Scientist: How does the starting minibinder sit on its target, a DUF3558 domain-containing protein from Gordonia jinhuaensis?

Target: MNVNSTKDLSTVTATIDGEHSPYADSLPNICPRFPDSALIKAGLDPQMGRNPLSGKTTGLLQSCSLAASDPSGREFQLWSVAVGITSQNIRQIIDQSQIHVIRSNVSIGPHSAYMFHSDGDGPLECSVAWGTFFGSVMIDFNGEEWDPIDPCAKVVDVAKVLYPYIPARPSEMR

Starting design: MSKPKTTIEVDGDDVTVTVEDDDGPYAVESNVAYKLPDGALRVHWVVTHPKTGDVFMKSERVPL

Predicted structure:
Amino acid sequence: MNVNSTKDLSTVTATIDGEHSPYADSLPNICPRFPDSALIKAGLDPQMGRNPLSGKTTGLLQSCSLAASDPSGREFQLWSVAVGITSQNIRQIIDQSQIHVIRSNVSIGPHSAYMFHSDGDGPLECSVAWGTFFGSVMIDFNGEEWDPIDPCAKVVDVAKVLYPYIPARPSEMR
Amino acid sequence: MSKPKTTIEVDGDDVTVTVEDDDGPYAVESNVAYKLPDGALRVHWVVTHPKTGDVFMKSERVPL
């Protein structure tokens, strides 16, 4: 389908130089949307915090950093994920020169995701992303040597638990 | 190819991330750091490329 309106997310998310994206000022802080029970089901520790990575200004990306804690206490992270929403469309993400797609058509609920590495990623890092009405969702897994986890399997498992809390339609963007 | 230069400065609890390349400084909107068992930090940040508008979530280990 060829979309000619300013609501075509694939064309609107390419600008940041003062040009207004219809979603750049309306991307929500994603952190409060994940209930403790969902974080726990994903293997994350809500008491390590929900750490927004976007500043006070609504930009092209809103992100939430989340961590799994050491079983003996919460002084150290064992691994972390960042869940981001962006007004950039999925093509703008996967076509970046530093992005190396490992697999496409990865099922995360109703979504067909790309799985990828970025330049500079270590062997315990893996990412997924998929397109949606506002742009894209990105989820990064960052593992650590003291709890080596298959990063590509884990990021998919986390995404499968968390995706229902990410806006799937415009009415959920509030 | 031309990888941006990232500088991560740690001063007590304050972590500052600076990213730049030949096109100038990136917009670094925020960062967060987690303590690691070996005394390093895992630092995460969000950055926007000043010319292309590409947005990145990035992560690095910073030994202390």

Colleague: Three binder strands and nearby loops form the interface. Binder Val32, His44, Val46, Val55 and Met57 cover a largely hydrophobic surface including target Leu53, Leu61 and Met138, while binder Arg42 pairs with target Glu125 and Glu144. All structures and outcomes here are computed, and none is measured.

Scientist: What does the first trial, P37R/D54S, do?

Colleague: It is favored by the calculation and becomes the parent, the design later trials build on. Binder Arg37 keeps proline's packing against target Phe76 and Trp146 and adds a salt bridge to target Asp70. Binder Ser54 trades contact with target Gln96 for a hydrogen bond to target Gln88. Either mutation could be responsible.

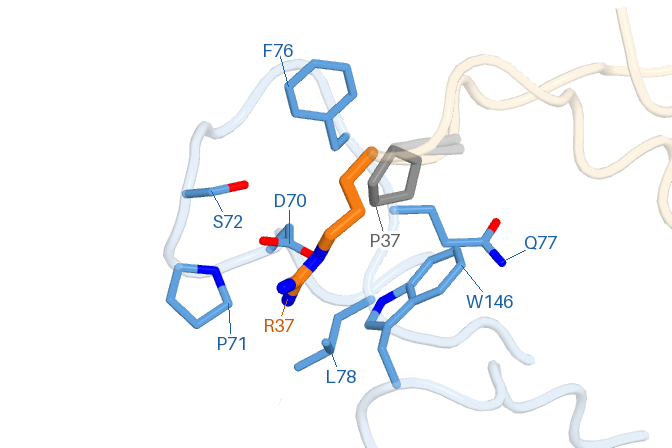
P37R near target Asp70, Phe76 and Trp146, with the old side chain gray, the new one orange and target residues blue. In every panel, a dashed line is a polar contact in that particular model; the text follows the consensus of the predictions, so the two can differ.

Scientist: And R42E/V55L?

Colleague: The calculation strongly disfavors it, and finds no reliable pose. Glutamate at binder 42 would face target Glu125 and Glu144, plausibly turning attraction into repulsion. Leucine might also crowd target Leu60 and Leu61, where binder Val55 fits.

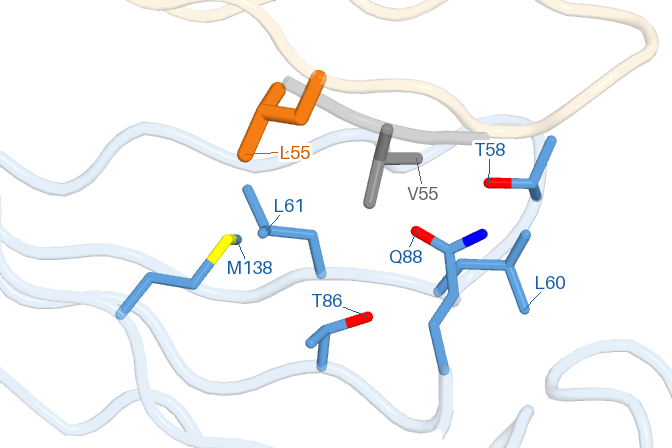
V55L laid onto the parent's pose, near target Leu60, Leu61 and Gln88.

Scientist: How about R37E/M57H?

Colleague: It is disfavored, with the binder's placement uncertain. Binder Glu37 would bring negative charge toward target Asp70, and histidine may fit poorly where flexible binder Met57 lies against target Leu61, Ala82 and Met138.

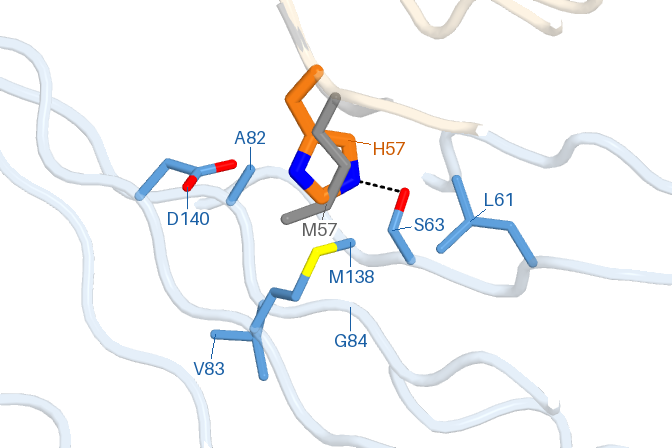
M57H near target Leu61, Ala82 and Met138.

Scientist: What happens with N31A/Y34A?

Colleague: The calculation is about indifferent, so the parent stays. Binder 31 only grazes target Leu53 either way. Alanine at binder 34 gives up tyrosine's hydrogen bonds to target Asn51 and Ser65, keeping just a contact with target Gln77. The contacts don't explain why that costs so little.

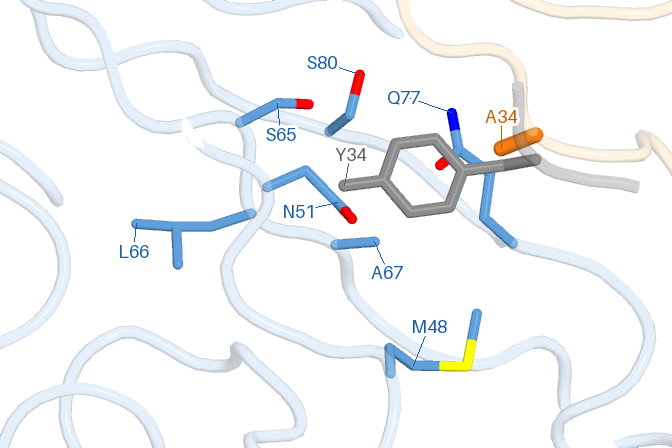
Y34A near target Asn51, Ser65 and Gln77.

Scientist: And Y34Q/M57T?

Colleague: That pair is disfavored. Binder Gln34 retains only target Gln77, as alanine did, so suspicion falls on binder Thr57. It hydrogen-bonds to target Asp140 but no longer reaches target Ala82, Gly84 or Met138, probably a poor exchange.

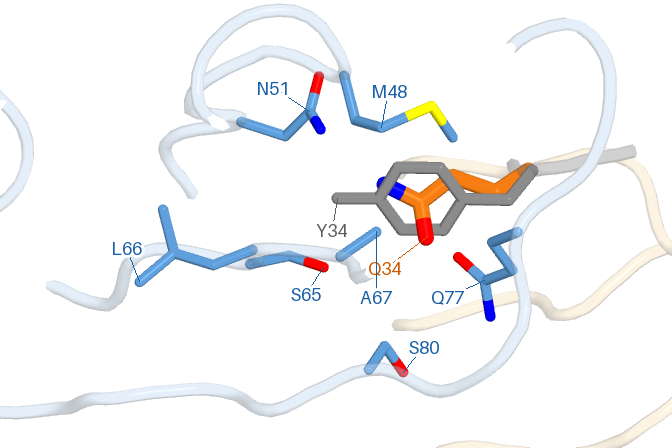
Y34Q near target Asn51, Ser65 and Gln77.

Scientist: What about S30R/F56L?

Colleague: The calculation favors it, giving a new parent. In a binder loop, Arg30 loses serine's hydrogen bond to target Ser54, but lies against target Pro52 and Leu53 and bonds to the latter backbone to backbone. Binder Leu56 keeps target Gln98 and exchanges target Gln96 for Ile99. Better nonpolar packing at either site could explain the gain.

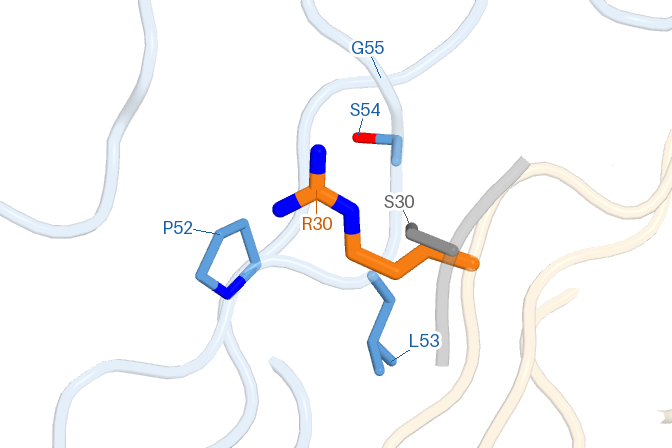
S30R near target Pro52, Leu53 and Ser54.

Scientist: How does Y26F/L36F fare?

Colleague: It is disfavored. Binder 26 makes no lasting target contact with either side chain, and binder Phe36 touches target Gln77, Glu144 and Trp146, as leucine did. Neighboring binder Arg37 loses target Trp146, so the ring may crowd this partly polar spot.

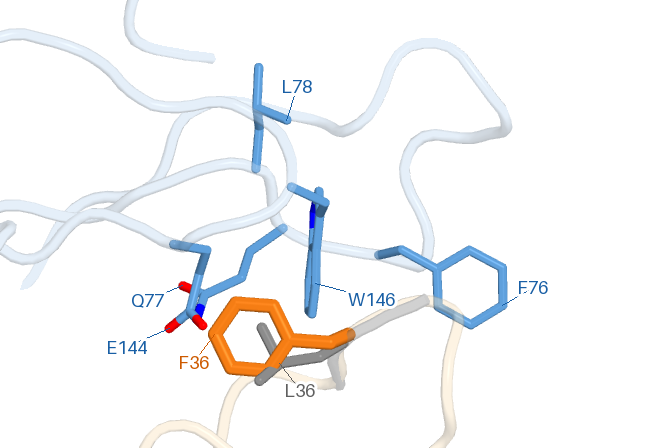
L36F near target Gln77, Glu144 and Trp146.

Scientist: And N31M/D38L?

Colleague: This too is disfavored by the calculation. Binder Met31 still only brushes target Leu53, and binder Leu38 rests on target Trp146 like the aspartate before it. Binder Arg30 loses its backbone bond to target Leu53, but the contacts offer no clear cause.

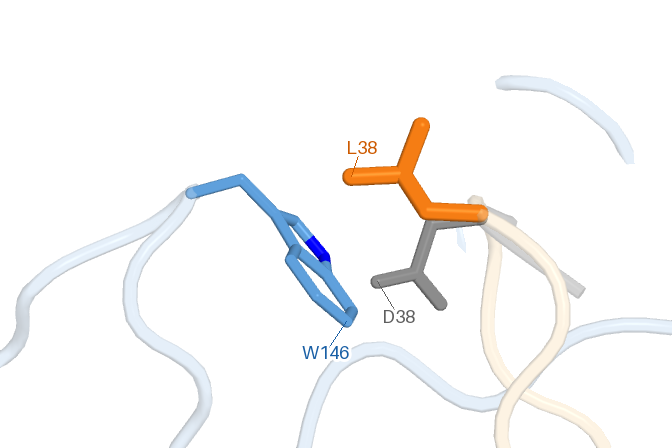
D38L beside target Trp146.

Scientist: What does R37K/V46L do?

Colleague: It is neither favored nor disfavored, and isn't kept. Binder Lys37 stays on target Phe76 and Trp146 without the salt bridge to target Asp70, suggesting that bridge is dispensable. Binder Leu46 holds target Leu61 but lets go of target Leu53.

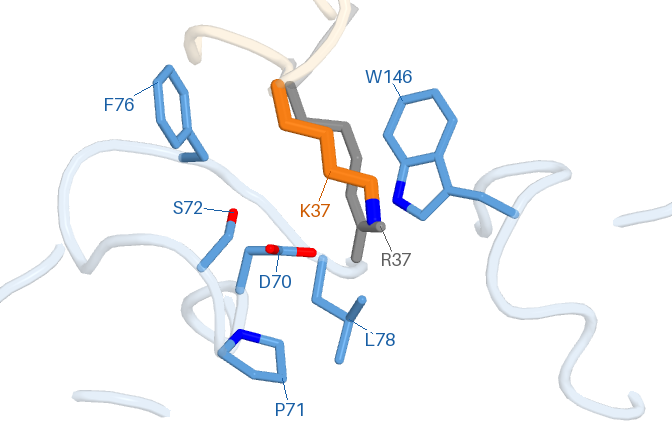
R37K near target Asp70, Phe76 and Trp146.

Scientist: How about K35Y/L36I?

Colleague: It is heavily disfavored, and the pose moves. In the parent, binder Lys35 pairs its backbone with target Gln77. Tyrosine instead lies against target Met48, Asn51 and Ala67, while binder Ile36 leaves the target Gln77, Glu144 and Trp146 patch. The ring may draw the strand away from its pairing.

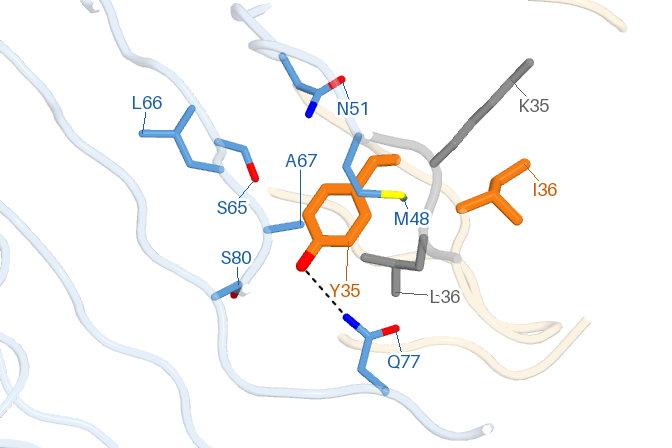
K35Y/L36I near target Met48, Asn51 and Ala67, with the parent laid onto the variant's pose.

Scientist: And K35R/L36Q, at the same positions?

Colleague: The calculation favors this pair, and it is carried forward. Binder Arg35 keeps the backbone bond to target Gln77, though not the packing on target Phe76. Binder Gln36 still touches target Trp146 and now hydrogen-bonds to target Gln77 and Glu144. An amide plausibly suits those polar neighbors better than leucine, although neither mutation is tested alone.

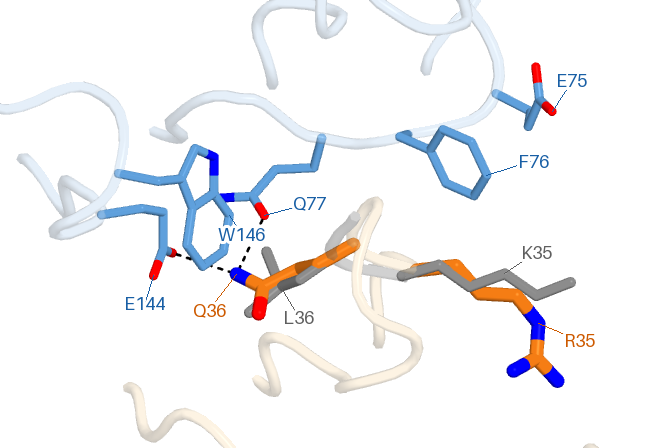
K35R/L36Q near target Gln77, Glu144 and Trp146.

Scientist: What about V47E by itself?

Colleague: It is favored and becomes the parent. Binder Val47 has no persistent target contact, whereas the longer glutamate accepts a hydrogen bond from target Gln98. The pose also shifts, and binder Val55 regains a backbone bond to target Gln88. The gain belongs to this mutation, though perhaps not solely to its own hydrogen bond.

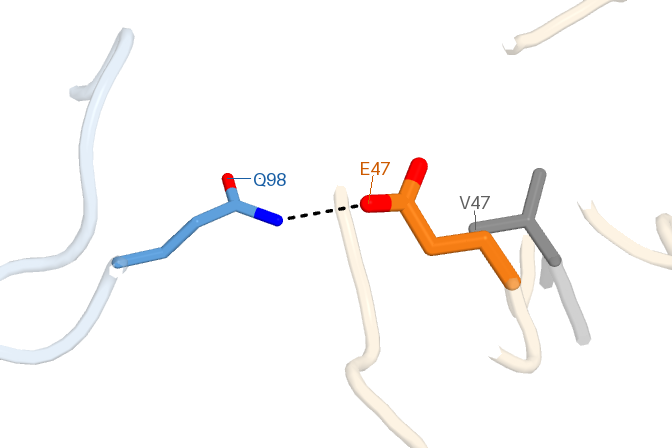
V47E beside target Gln98.

Scientist: How does A27L/R35S fare?

Colleague: The calculation disfavors it by a wide margin. Binder 27 has no stable target contact before or after. Binder Ser35 loses the backbone bond to target Gln77, and the binder shifts, taking its Arg30 off target Leu53. A long side chain at binder 35 may help hold the strand in place.

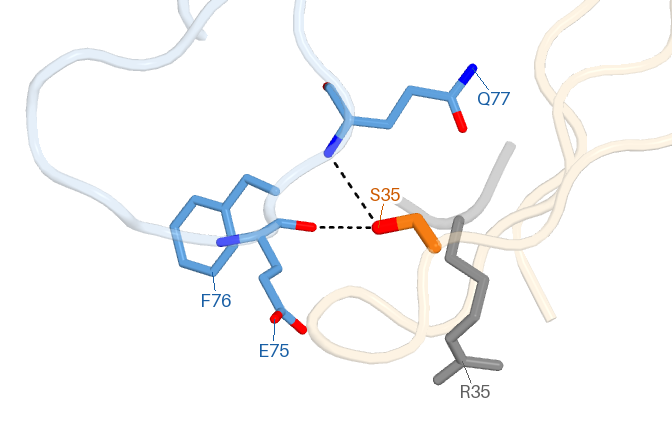
R35S near target Phe76 and Gln77.

Scientist: And Y34V/R35F?

Colleague: It is sharply disfavored, with another shifted pose. Binder Val34 loses tyrosine's hydrogen bonds and scarcely reaches target Asn51. Binder Phe35 abandons target Gln77 for target Met48, Asn51 and Ala67, much as Tyr35 did. Since alanine was tolerated at binder 34, the ring at 35 is the likelier cause.

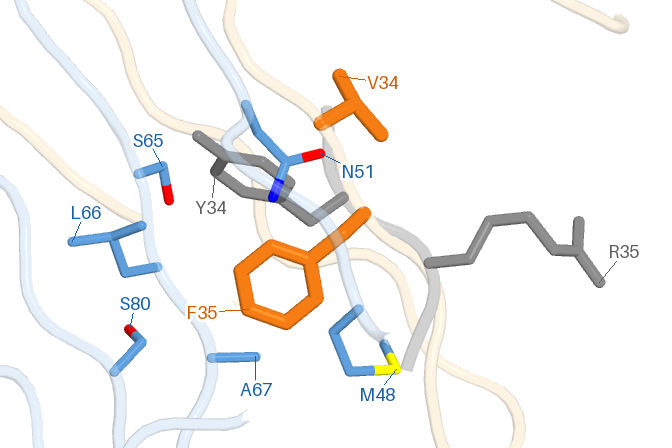
Y34V/R35F near target Met48, Asn51 and Ala67, with the parent laid onto the variant's pose.

Scientist: What happens with P25I/K51W?

Colleague: The calculation sees little difference, and the parent stands. Neither binder loop position engages the target consistently before or after, so the added hydrophobic bulk presumably has nothing to grip.

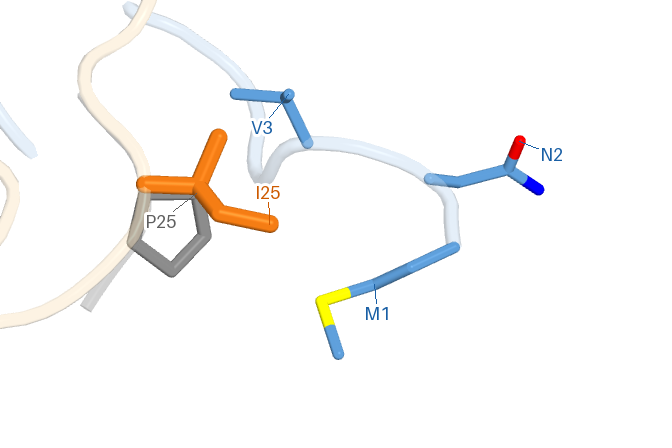
P25I with target Met1, Asn2 and Val3.

Scientist: And P25T/R37L?

Colleague: It comes out about level and isn't adopted. Binder 25 still makes no steady contact. Binder Leu37 touches target Asp70 and Phe76 but loses the salt bridge and target Trp146, again suggesting that positive charge is optional here.

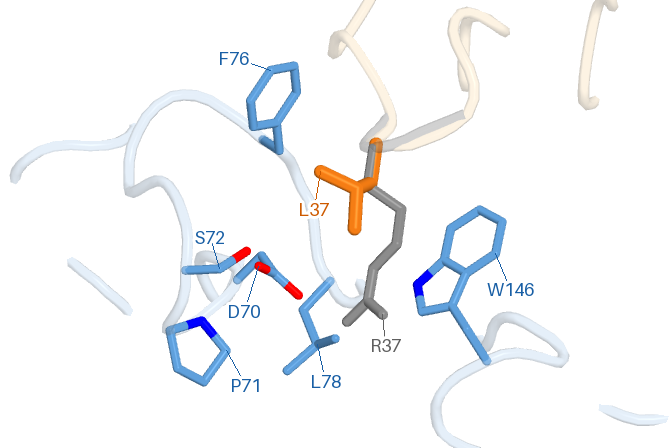
R37L near target Asp70, Phe76 and Trp146.

Scientist: Which design is best overall?

Colleague: The one carrying S30R/K35R/L36Q/P37R/V47E/D54S/F56L. The calculation strongly favors it over the start and models its interface with confidence.

Final design: MSKPKTTIEVDGDDVTVTVEDDDGPYAVERNVAYRQRDGALRVHWVETHPKTGSVLMKSERVPL

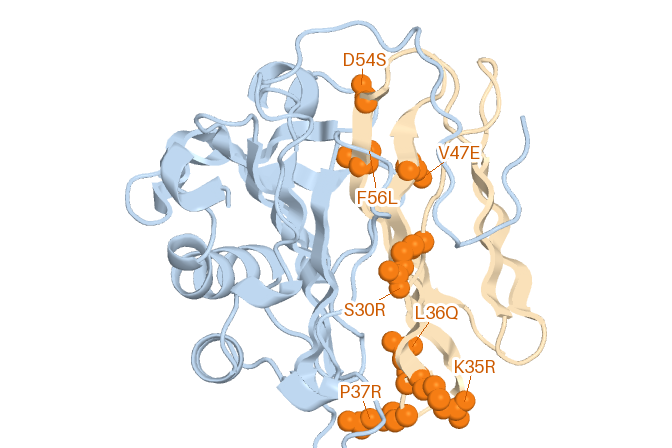
The final complex, with the target pale blue, the binder pale orange and side chains that differ from the start as orange spheres.

Scientist: So what does this target want from a binder?

Colleague: The predictions favor nonpolar cover for target Leu53, Leu61 and Met138, supplied by binder Val32, Val46, Val55 and the long Met57, with binder Arg30 and Leu56 packing nearby. Around that, they favor matched polar partners: binder Arg42 for target Glu125 and Glu144, binder Gln36 for target Gln77 and Glu144, and binder Glu47 for target Gln98. Lysine or arginine at binder 35 goes with intact backbone pairing to target Gln77. Binder 34 and 37 look more forgiving than their contacts suggest.

Designs are disfavored when they carry acids at binder 37 or 42, histidine or threonine at 57, rings or serine at 35, or phenylalanine or isoleucine at 36. Each of those comes with a second mutation, so these cautions remain inferences.